The target is the periplasmic mercury ion-binding protein from Psychromonas.

Target sequence, possibly a single domain of the protein: MKKIFIILSLLMMANISLAAEQTVSLNVPTMTCPVCPFTVEKALKGVDGVISADVSFVGKMAKVTFDDQKITAAALTAATKNAGYPSTLKN

Starting nanobody, numbered sequentially rather than by an antibody scheme: QVQLVESGGGLVQAGGSLRLSCAASGLTGSFDSAGWFRQAPGKEREFVAAINWDGDTHYADSVKGRFTISRDNSKNTQYLQMNSLKPEDTAVYYCAADKRVTSSSGRFETYWGQGTQVTVSS

This is the structural model for those sequences.
Amino acid sequence: MKKIFIILSLLMMANISLAAEQTVSLNVPTMTCPVCPFTVEKALKGVDGVISADVSFVGKMAKVTFDDQKITAAALTAATKNAGYPSTLKN
Amino acid sequence: QVQLVESGGGLVQAGGSLRLSCAASGLTGSFDSAGWFRQAPGKEREFVAAINWDGDTHYADSVKGRFTISRDNSKNTQYLQMNSLKPEDTAVYYCAADKRVTSSSGRFETYWGQGTQVTVSS
């Protein structure tokens, strides 16, 4: 009983430490029109695992929060590229 | 009511320099991103330069290496240093800024200045 309880507690702590949200920024220099940010936002939010996407037209930038157990940052740059707005990851 | 006011435009000879300023009023806090656009007669408005909330910058290929954008958040002012000016840089220059709309997730509201004329003579 004690050994099982200790193992369950460690698993719960390990699961808590695996909080899976990451936030990255993408440079999106090809957003040259006022409606371009809507297309980029829609493309990013369409990726399963994206929690939020904040797209700045003036800044040519997207800040994306995502579940890193579902996707990687590469899925984000692929999504914007497929929508016609190639992007690069920044730190 | 937020207002952006450009200054520093004028007439300059090719090879010369100008510094544009854009001051914001009616704002509590800072813009998230700042930038410049320009429009020559008979042309569409085009992107020139931007600076983000983290200080990262972007430039149109036609101005890269000649123009430098900066900002002073304590004064709510952004600047465009334009060096090695060419006649093709002649345009009305508009400052622009984004501020995040807290009630609309993932959205920025874009504010525009009235424009300032830059004329580069050959």

All structures and binding effects described here are predictions, and none is an experimental finding.

Step 1 changes S to W at position 105 and F to T at position 108, both in the binder's CDR3. S105 only grazes target E41, while F108 lies against target D54, V55 and S56. The variant is predicted to bind worse than the starting design, which remains the running best. It has no reliable pose, perhaps because threonine cannot cover the strand as the ring does, or because tryptophan is too bulky.

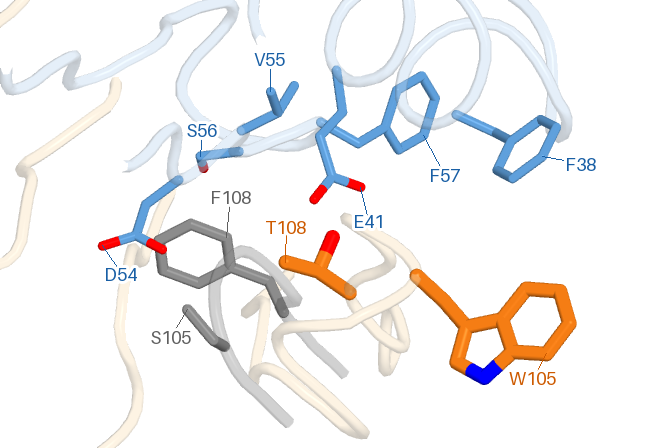
S to W at position 105 and F to T at position 108 near target E41, D54, V55 and S56, with old side chains gray, new ones orange and target residues blue. Here and below, any dashes link polar atoms that lie close in one sampled model; the discussion ignores those that don't recur across predictions.

Step 2 makes two CDR3 substitutions, D to N at position 98 and T to D at position 110. D98 hydrogen-bonds to target S56 and the backbone of F57 and V58, two residues that T110 brushes. Predicted binding is reduced, and the pair is dropped. The pose becomes uncertain. Asparagine may accept those hydrogen bonds less well, and a charge at 110 may sit poorly beside hydrophobic side chains.

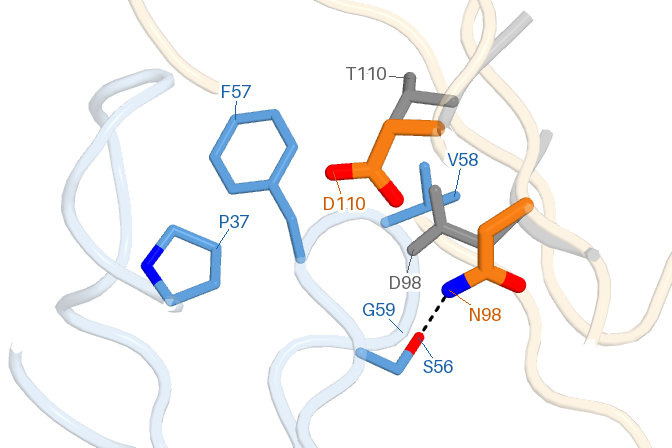
D to N at position 98 and T to D at position 110, with target S56, F57 and V58.

Step 3 combines D to E at position 54 in CDR2 with R to Q at position 100 and T to S at position 102 in CDR3. Binder D54 forms a salt bridge with target K90, R100 forms one with target D54, and T102 has no lasting contact. This design is predicted to bind better and becomes the running best. E54 now rests on target M61 and K90, Q100 hydrogen-bonds to target D54 and K63, and S102 stays free. Binder W53 also reaches target S56. A neutral amide may suit neighbouring opposite charges better than arginine, though no substitution is tested alone.

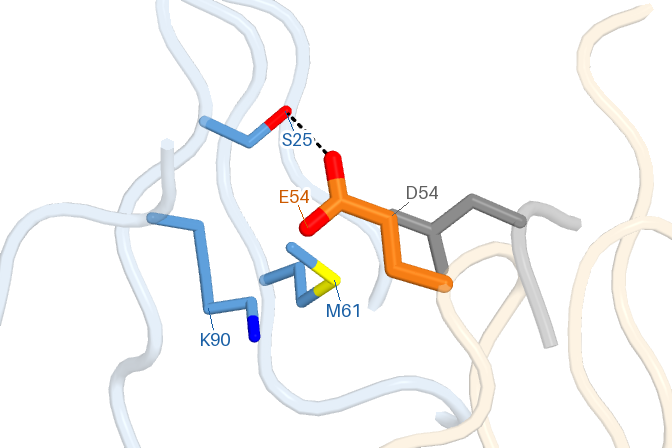
D to E at position 54, with target S25, M61 and K90.

Step 4 tries W to R at position 53 in CDR2 and R to Y at position 107 in CDR3. W53 covers target S56, M61 and K63, whereas R107 hardly meets target E41. The pair is predicted to be very damaging and is discarded. No dependable pose emerges, possibly because arginine replaces a broad ring with a positive charge beside target K63.

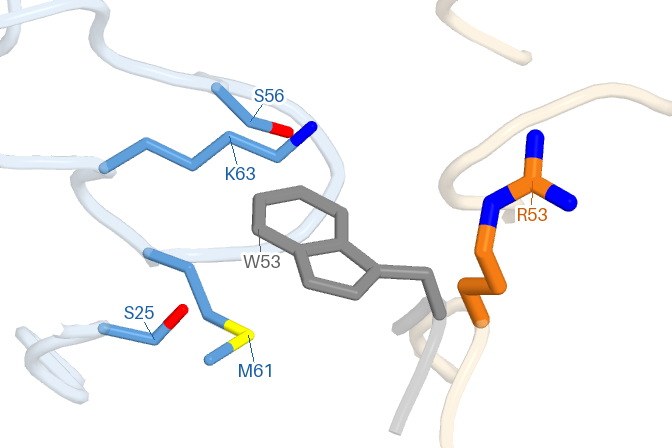
W to R at position 53, overlaid on the earlier pose, with target S56, M61 and K63.

Step 5 brings N to L at position 52 in CDR2, D to S at position 98 and F to P at position 108. N52 hydrogen-bonds to target N27 and lies on G59 and M61, while D98 and F108 hold the target's stretch from D54 to V58. Predicted binding is sharply reduced, so the running best stands. The binder cannot be placed reliably, probably because polar anchors and an aromatic contact are disturbed together.

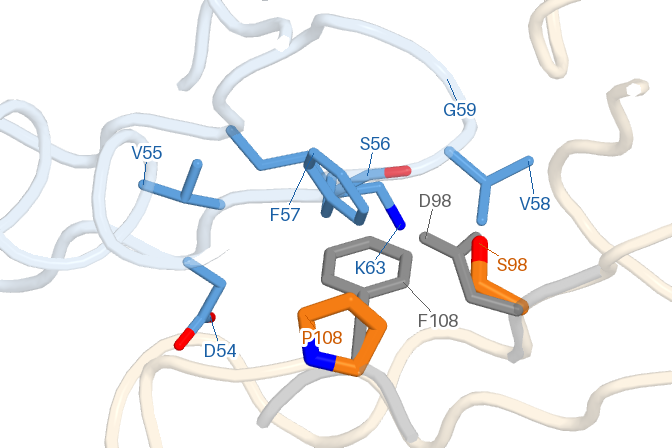
D to S at position 98 and F to P at position 108, overlaid on the earlier pose, with target D54 to V58.

Step 6 changes G to S at position 35 in CDR1 and N to Q at position 52. G35 is just within reach of target V58, and N52 meets target N27, G59 and M61. The variant is predicted to bind much worse and is set aside. Its pose is unresolved. Both substitutions add bulk, for which there may be little room against this target loop.

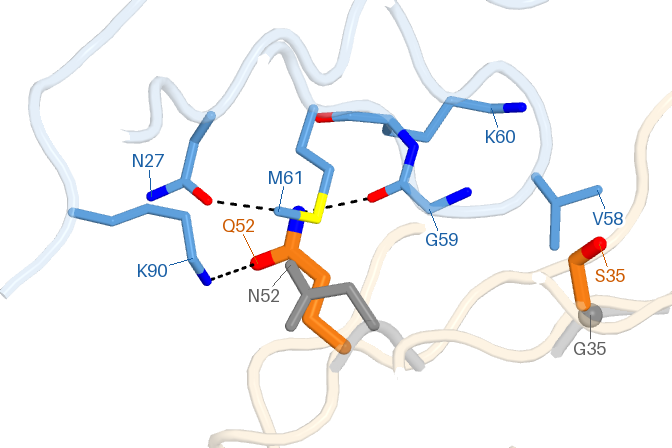
G to S at position 35 and N to Q at position 52, with target N27, V58, G59 and M61.

Step 7 pairs S to H at position 33 in CDR1 with D to N at position 98. Both original residues hydrogen-bond to target S56 and touch V58. The substitutions are predicted to be highly damaging and are not kept. With no trustworthy pose, one can only infer that histidine crowds the site or that asparagine weakens its hydrogen bonds.

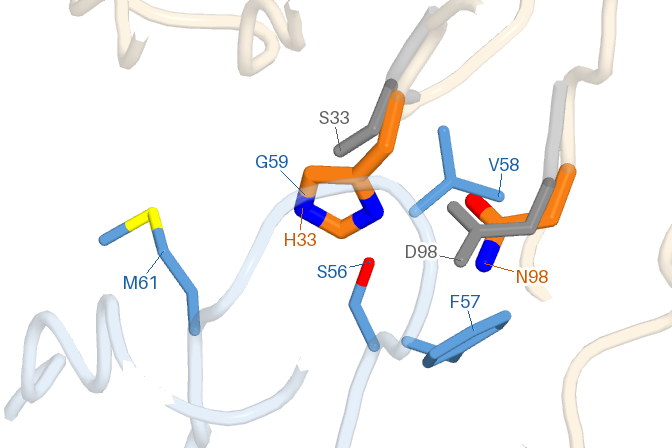
S to H at position 33 and D to N at position 98, overlaid on the earlier pose, with target S56 and V58.

Step 8 substitutes W to I at position 53 and A to V at position 96 in CDR3. W53 spans target S56, M61 and K63, and A96 lightly touches target V58. Predicted binding is reduced, leaving the running best in place. V96 does press on V58, but I53 makes no stable contact, suggesting that isoleucine lacks the ring's reach. Binder D56 stops packing on target K90, Q100 loses its hydrogen bond to target D54, and R107 approaches the like-charged target K45.

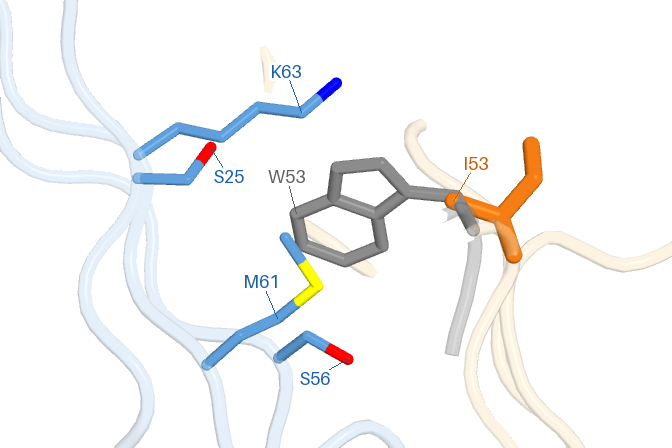
W to I at position 53, with target S56, M61 and K63.

Step 9 changes S to D at position 104 in CDR3 and T to R at position 110. S104 has no persistent contact, and T110 skims target F57 and V58. The design is predicted to bind much better and takes over as the running best. R110 lies against F57 and V58, plausibly through its long aliphatic stem, while D104 grazes target K63. In CDR2, A50, W53 and E54 gain contact with target G59, A62 and S25 respectively, although D98 loses its bond to the V58 backbone. The credit cannot be divided between the two substitutions.

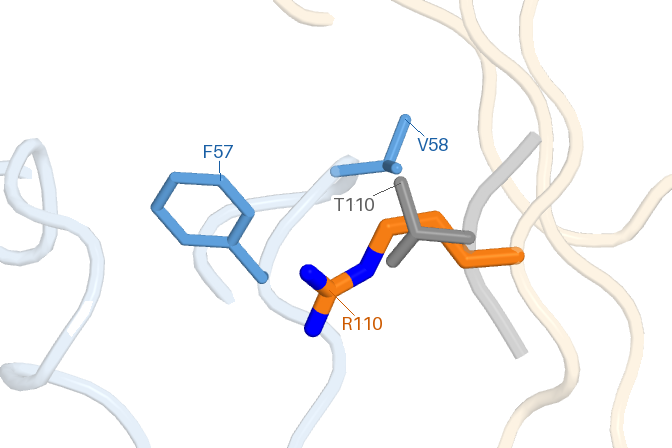
T to R at position 110, with target F57 and V58.

Step 10 introduces G to W at position 106 in CDR3 and F to Y at position 108. The G106 backbone hydrogen-bonds to target D54, and F108 covers target D54 to S56. Predicted binding is greatly reduced, and neither is retained. No clear pose forms. The loop may need glycine to approach the strand, or may lack space for tyrosine's hydroxyl.

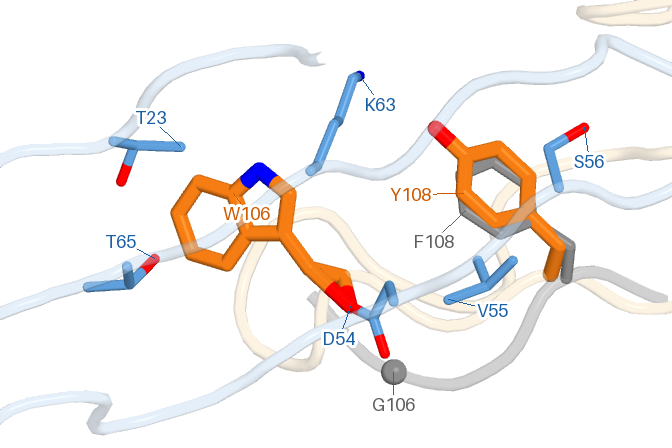
G to W at position 106 and F to Y at position 108, with target D54, V55 and S56.

Step 11 makes D to E at position 56 in CDR2, S to F at position 105 and G to S at position 106. Binder D56 hydrogen-bonds to target N27 and forms a salt bridge with K90. S105 brushes target D54, to which G106 bonds through its backbone. The variant is predicted to bind far worse and is dropped. Its placement is uncertain, and either a longer acid or a bulkier CDR3 turn could be responsible.

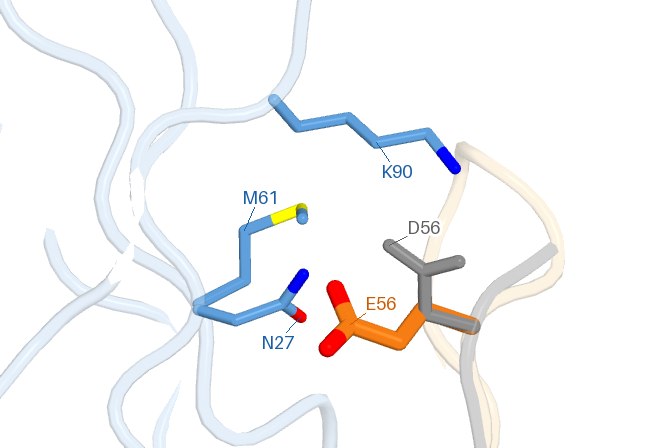
D to E at position 56, overlaid on the earlier pose, with target N27, M61 and K90.

Step 12 couples F to Y at position 108 with R to K at position 110. F108 rests on target D54 to S56, and R110 on target F57 and V58. These conservative substitutions are predicted to be very damaging, so the running best holds. The pose is again unreliable. The tyrosine shared with step 10 is a suspect, but lysine also lacks arginine's flat end for lying against a ring.

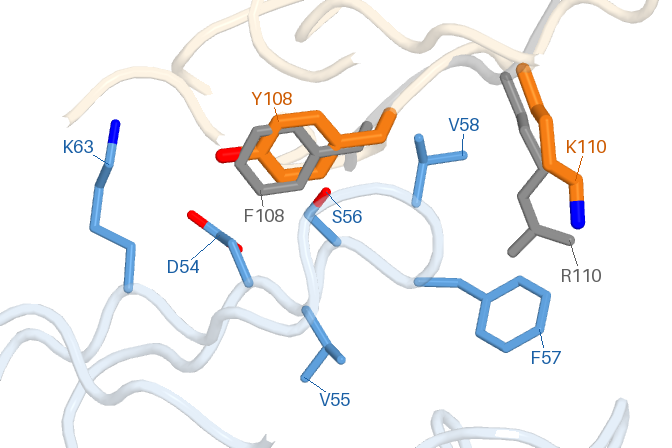
F to Y at position 108 and R to K at position 110, with target D54 to V58.

Step 13 tries N to L at position 52 and D to E at position 104. N52 now hydrogen-bonds to both target N27 and the G59 backbone, while D104 is at the edge of target K63. Predicted binding is strongly reduced, and the variant is left behind. No convincing pose results, plausibly because leucine's side chain cannot form asparagine's hydrogen bonds.

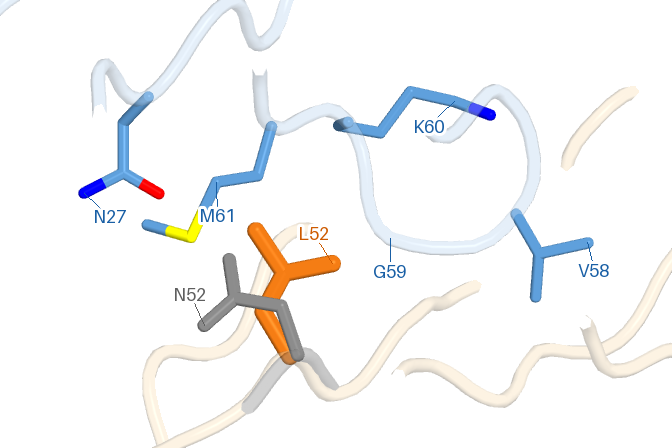
N to L at position 52, overlaid on the earlier pose, with target N27, G59 and M61.

Step 14 changes A to T at position 50 in CDR2 and D to G at position 98. A50 sits against target G59, and D98 bonds to target S56 and touches V58. The variant is predicted to bind much worse and is not adopted. It lacks a settled pose. Threonine may crowd G59, and glycine removes the carboxylate anchor altogether.

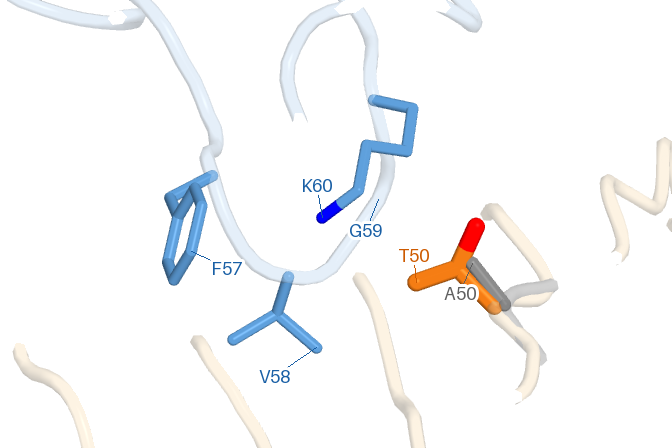
A to T at position 50, overlaid on the earlier pose, with target V58, G59 and K60.

Step 15 combines A to T at position 96, D to S at position 104 and S to A at position 105. A96 contacts target V58, while D104 and S105 graze target K63 and D54 respectively. The set is predicted to be severely damaging and is discarded. T96 still meets V58, A105 still grazes D54, and S104 has no steady partner. Binder A50 and W53 lose contact with target G59 and A62, and E54 loses a hydrogen bond to target S25. CDR2 may have shifted, but the local contacts do not explain so large an effect.

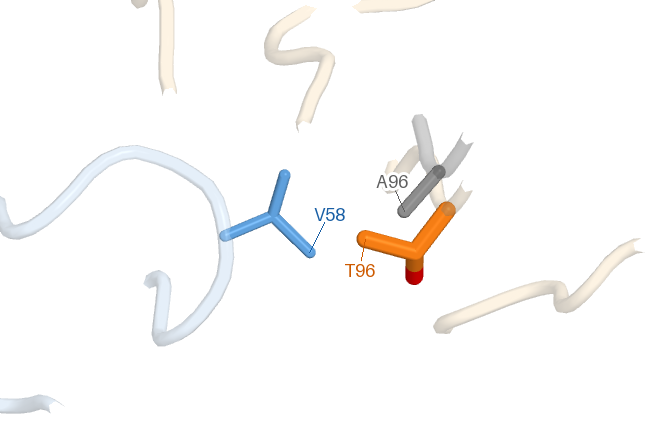
A to T at position 96, with target V58.

Step 16 makes E to K at position 54 and Q to Y at position 100. E54 hydrogen-bonds to target S25 and lies along M61 and K90, and Q100 bonds to target D54 and K63. Predicted binding is greatly reduced, and the running best stays. The pose is indeterminate. Lysine probably repels target K90, and tyrosine may not reproduce the amide's bonds.

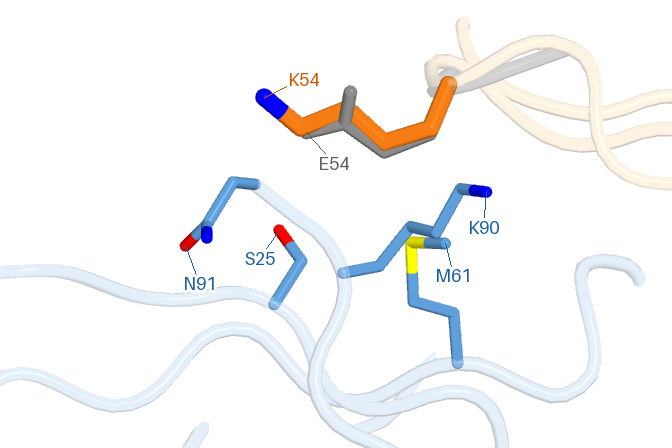
E to K at position 54, with target S25, M61 and K90.

Step 17 changes D to G at position 104 and R to I at position 107. D104 only brushes target K63, and R107 target D54. The pair is predicted to be advantageous and is carried forward. The G104 backbone hydrogen-bonds to target D54, and I107 settles on the target helix at P37, F38 and E41. Binder D98 packs on target S56 and bonds to the backbone of F57 and V58 again. Glycine may let the loop turn closer while isoleucine covers a hydrophobic patch, though their effects are not separated.

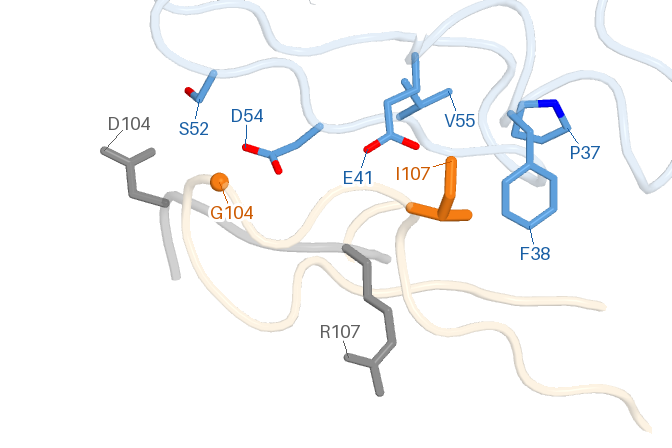
D to G at position 104 and R to I at position 107, with target P37, F38, E41 and D54.

The best design overall comes from step 17. It carries E54, Q100, S102, G104, I107 and R110, has a confidently modelled interface, and is predicted to bind much better than the start.

Final sequence: QVQLVESGGGLVQAGGSLRLSCAASGLTGSFDSAGWFRQAPGKEREFVAAINWEGDTHYADSVKGRFTISRDNSKNTQYLQMNSLKPEDTAVYYCAADKQVSSGSGIFERYWGQGTQVTVSS

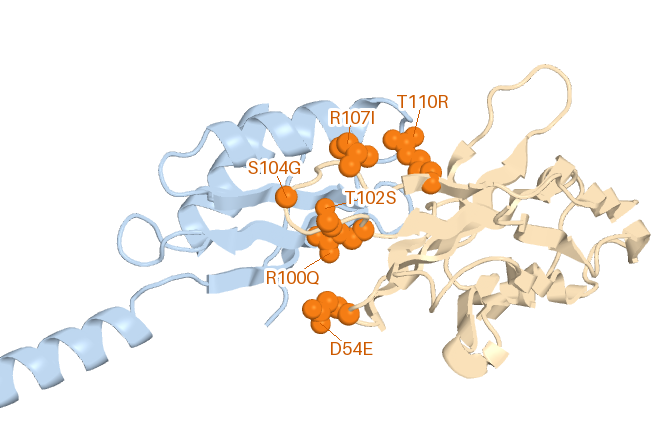
The final complex, with the target pale blue, the binder pale orange and side chains that differ from the start as orange spheres.

The predictions favor a binder that grips the target's strand and loop from D54 to M61. Around target S56 to V58, they favor a small S33 and A96, an acidic D98 for hydrogen bonding, and R110 and the framework aromatics F37 and W112 against target F57. Along target D54 and V55, they favor F108, a neutral amide at 100 and a compact G104, S105, G106 turn that bonds through its backbone, with a hydrophobic I107 reaching the helix. In CDR2, they favor a small A50 at target G59, N52 and H58 bonding to target N27, a broad W53 over target M61, and acids at 54 and 56 near target K90.

The predictions disfavor variants that replace binder N52, W53, D98 or F108, add bulk at 33, 35, 50, 96, 105 or 106, or put positive charge beside target K63 or K90. Every substitution was tried in combination, so these preferences for single positions remain inferences.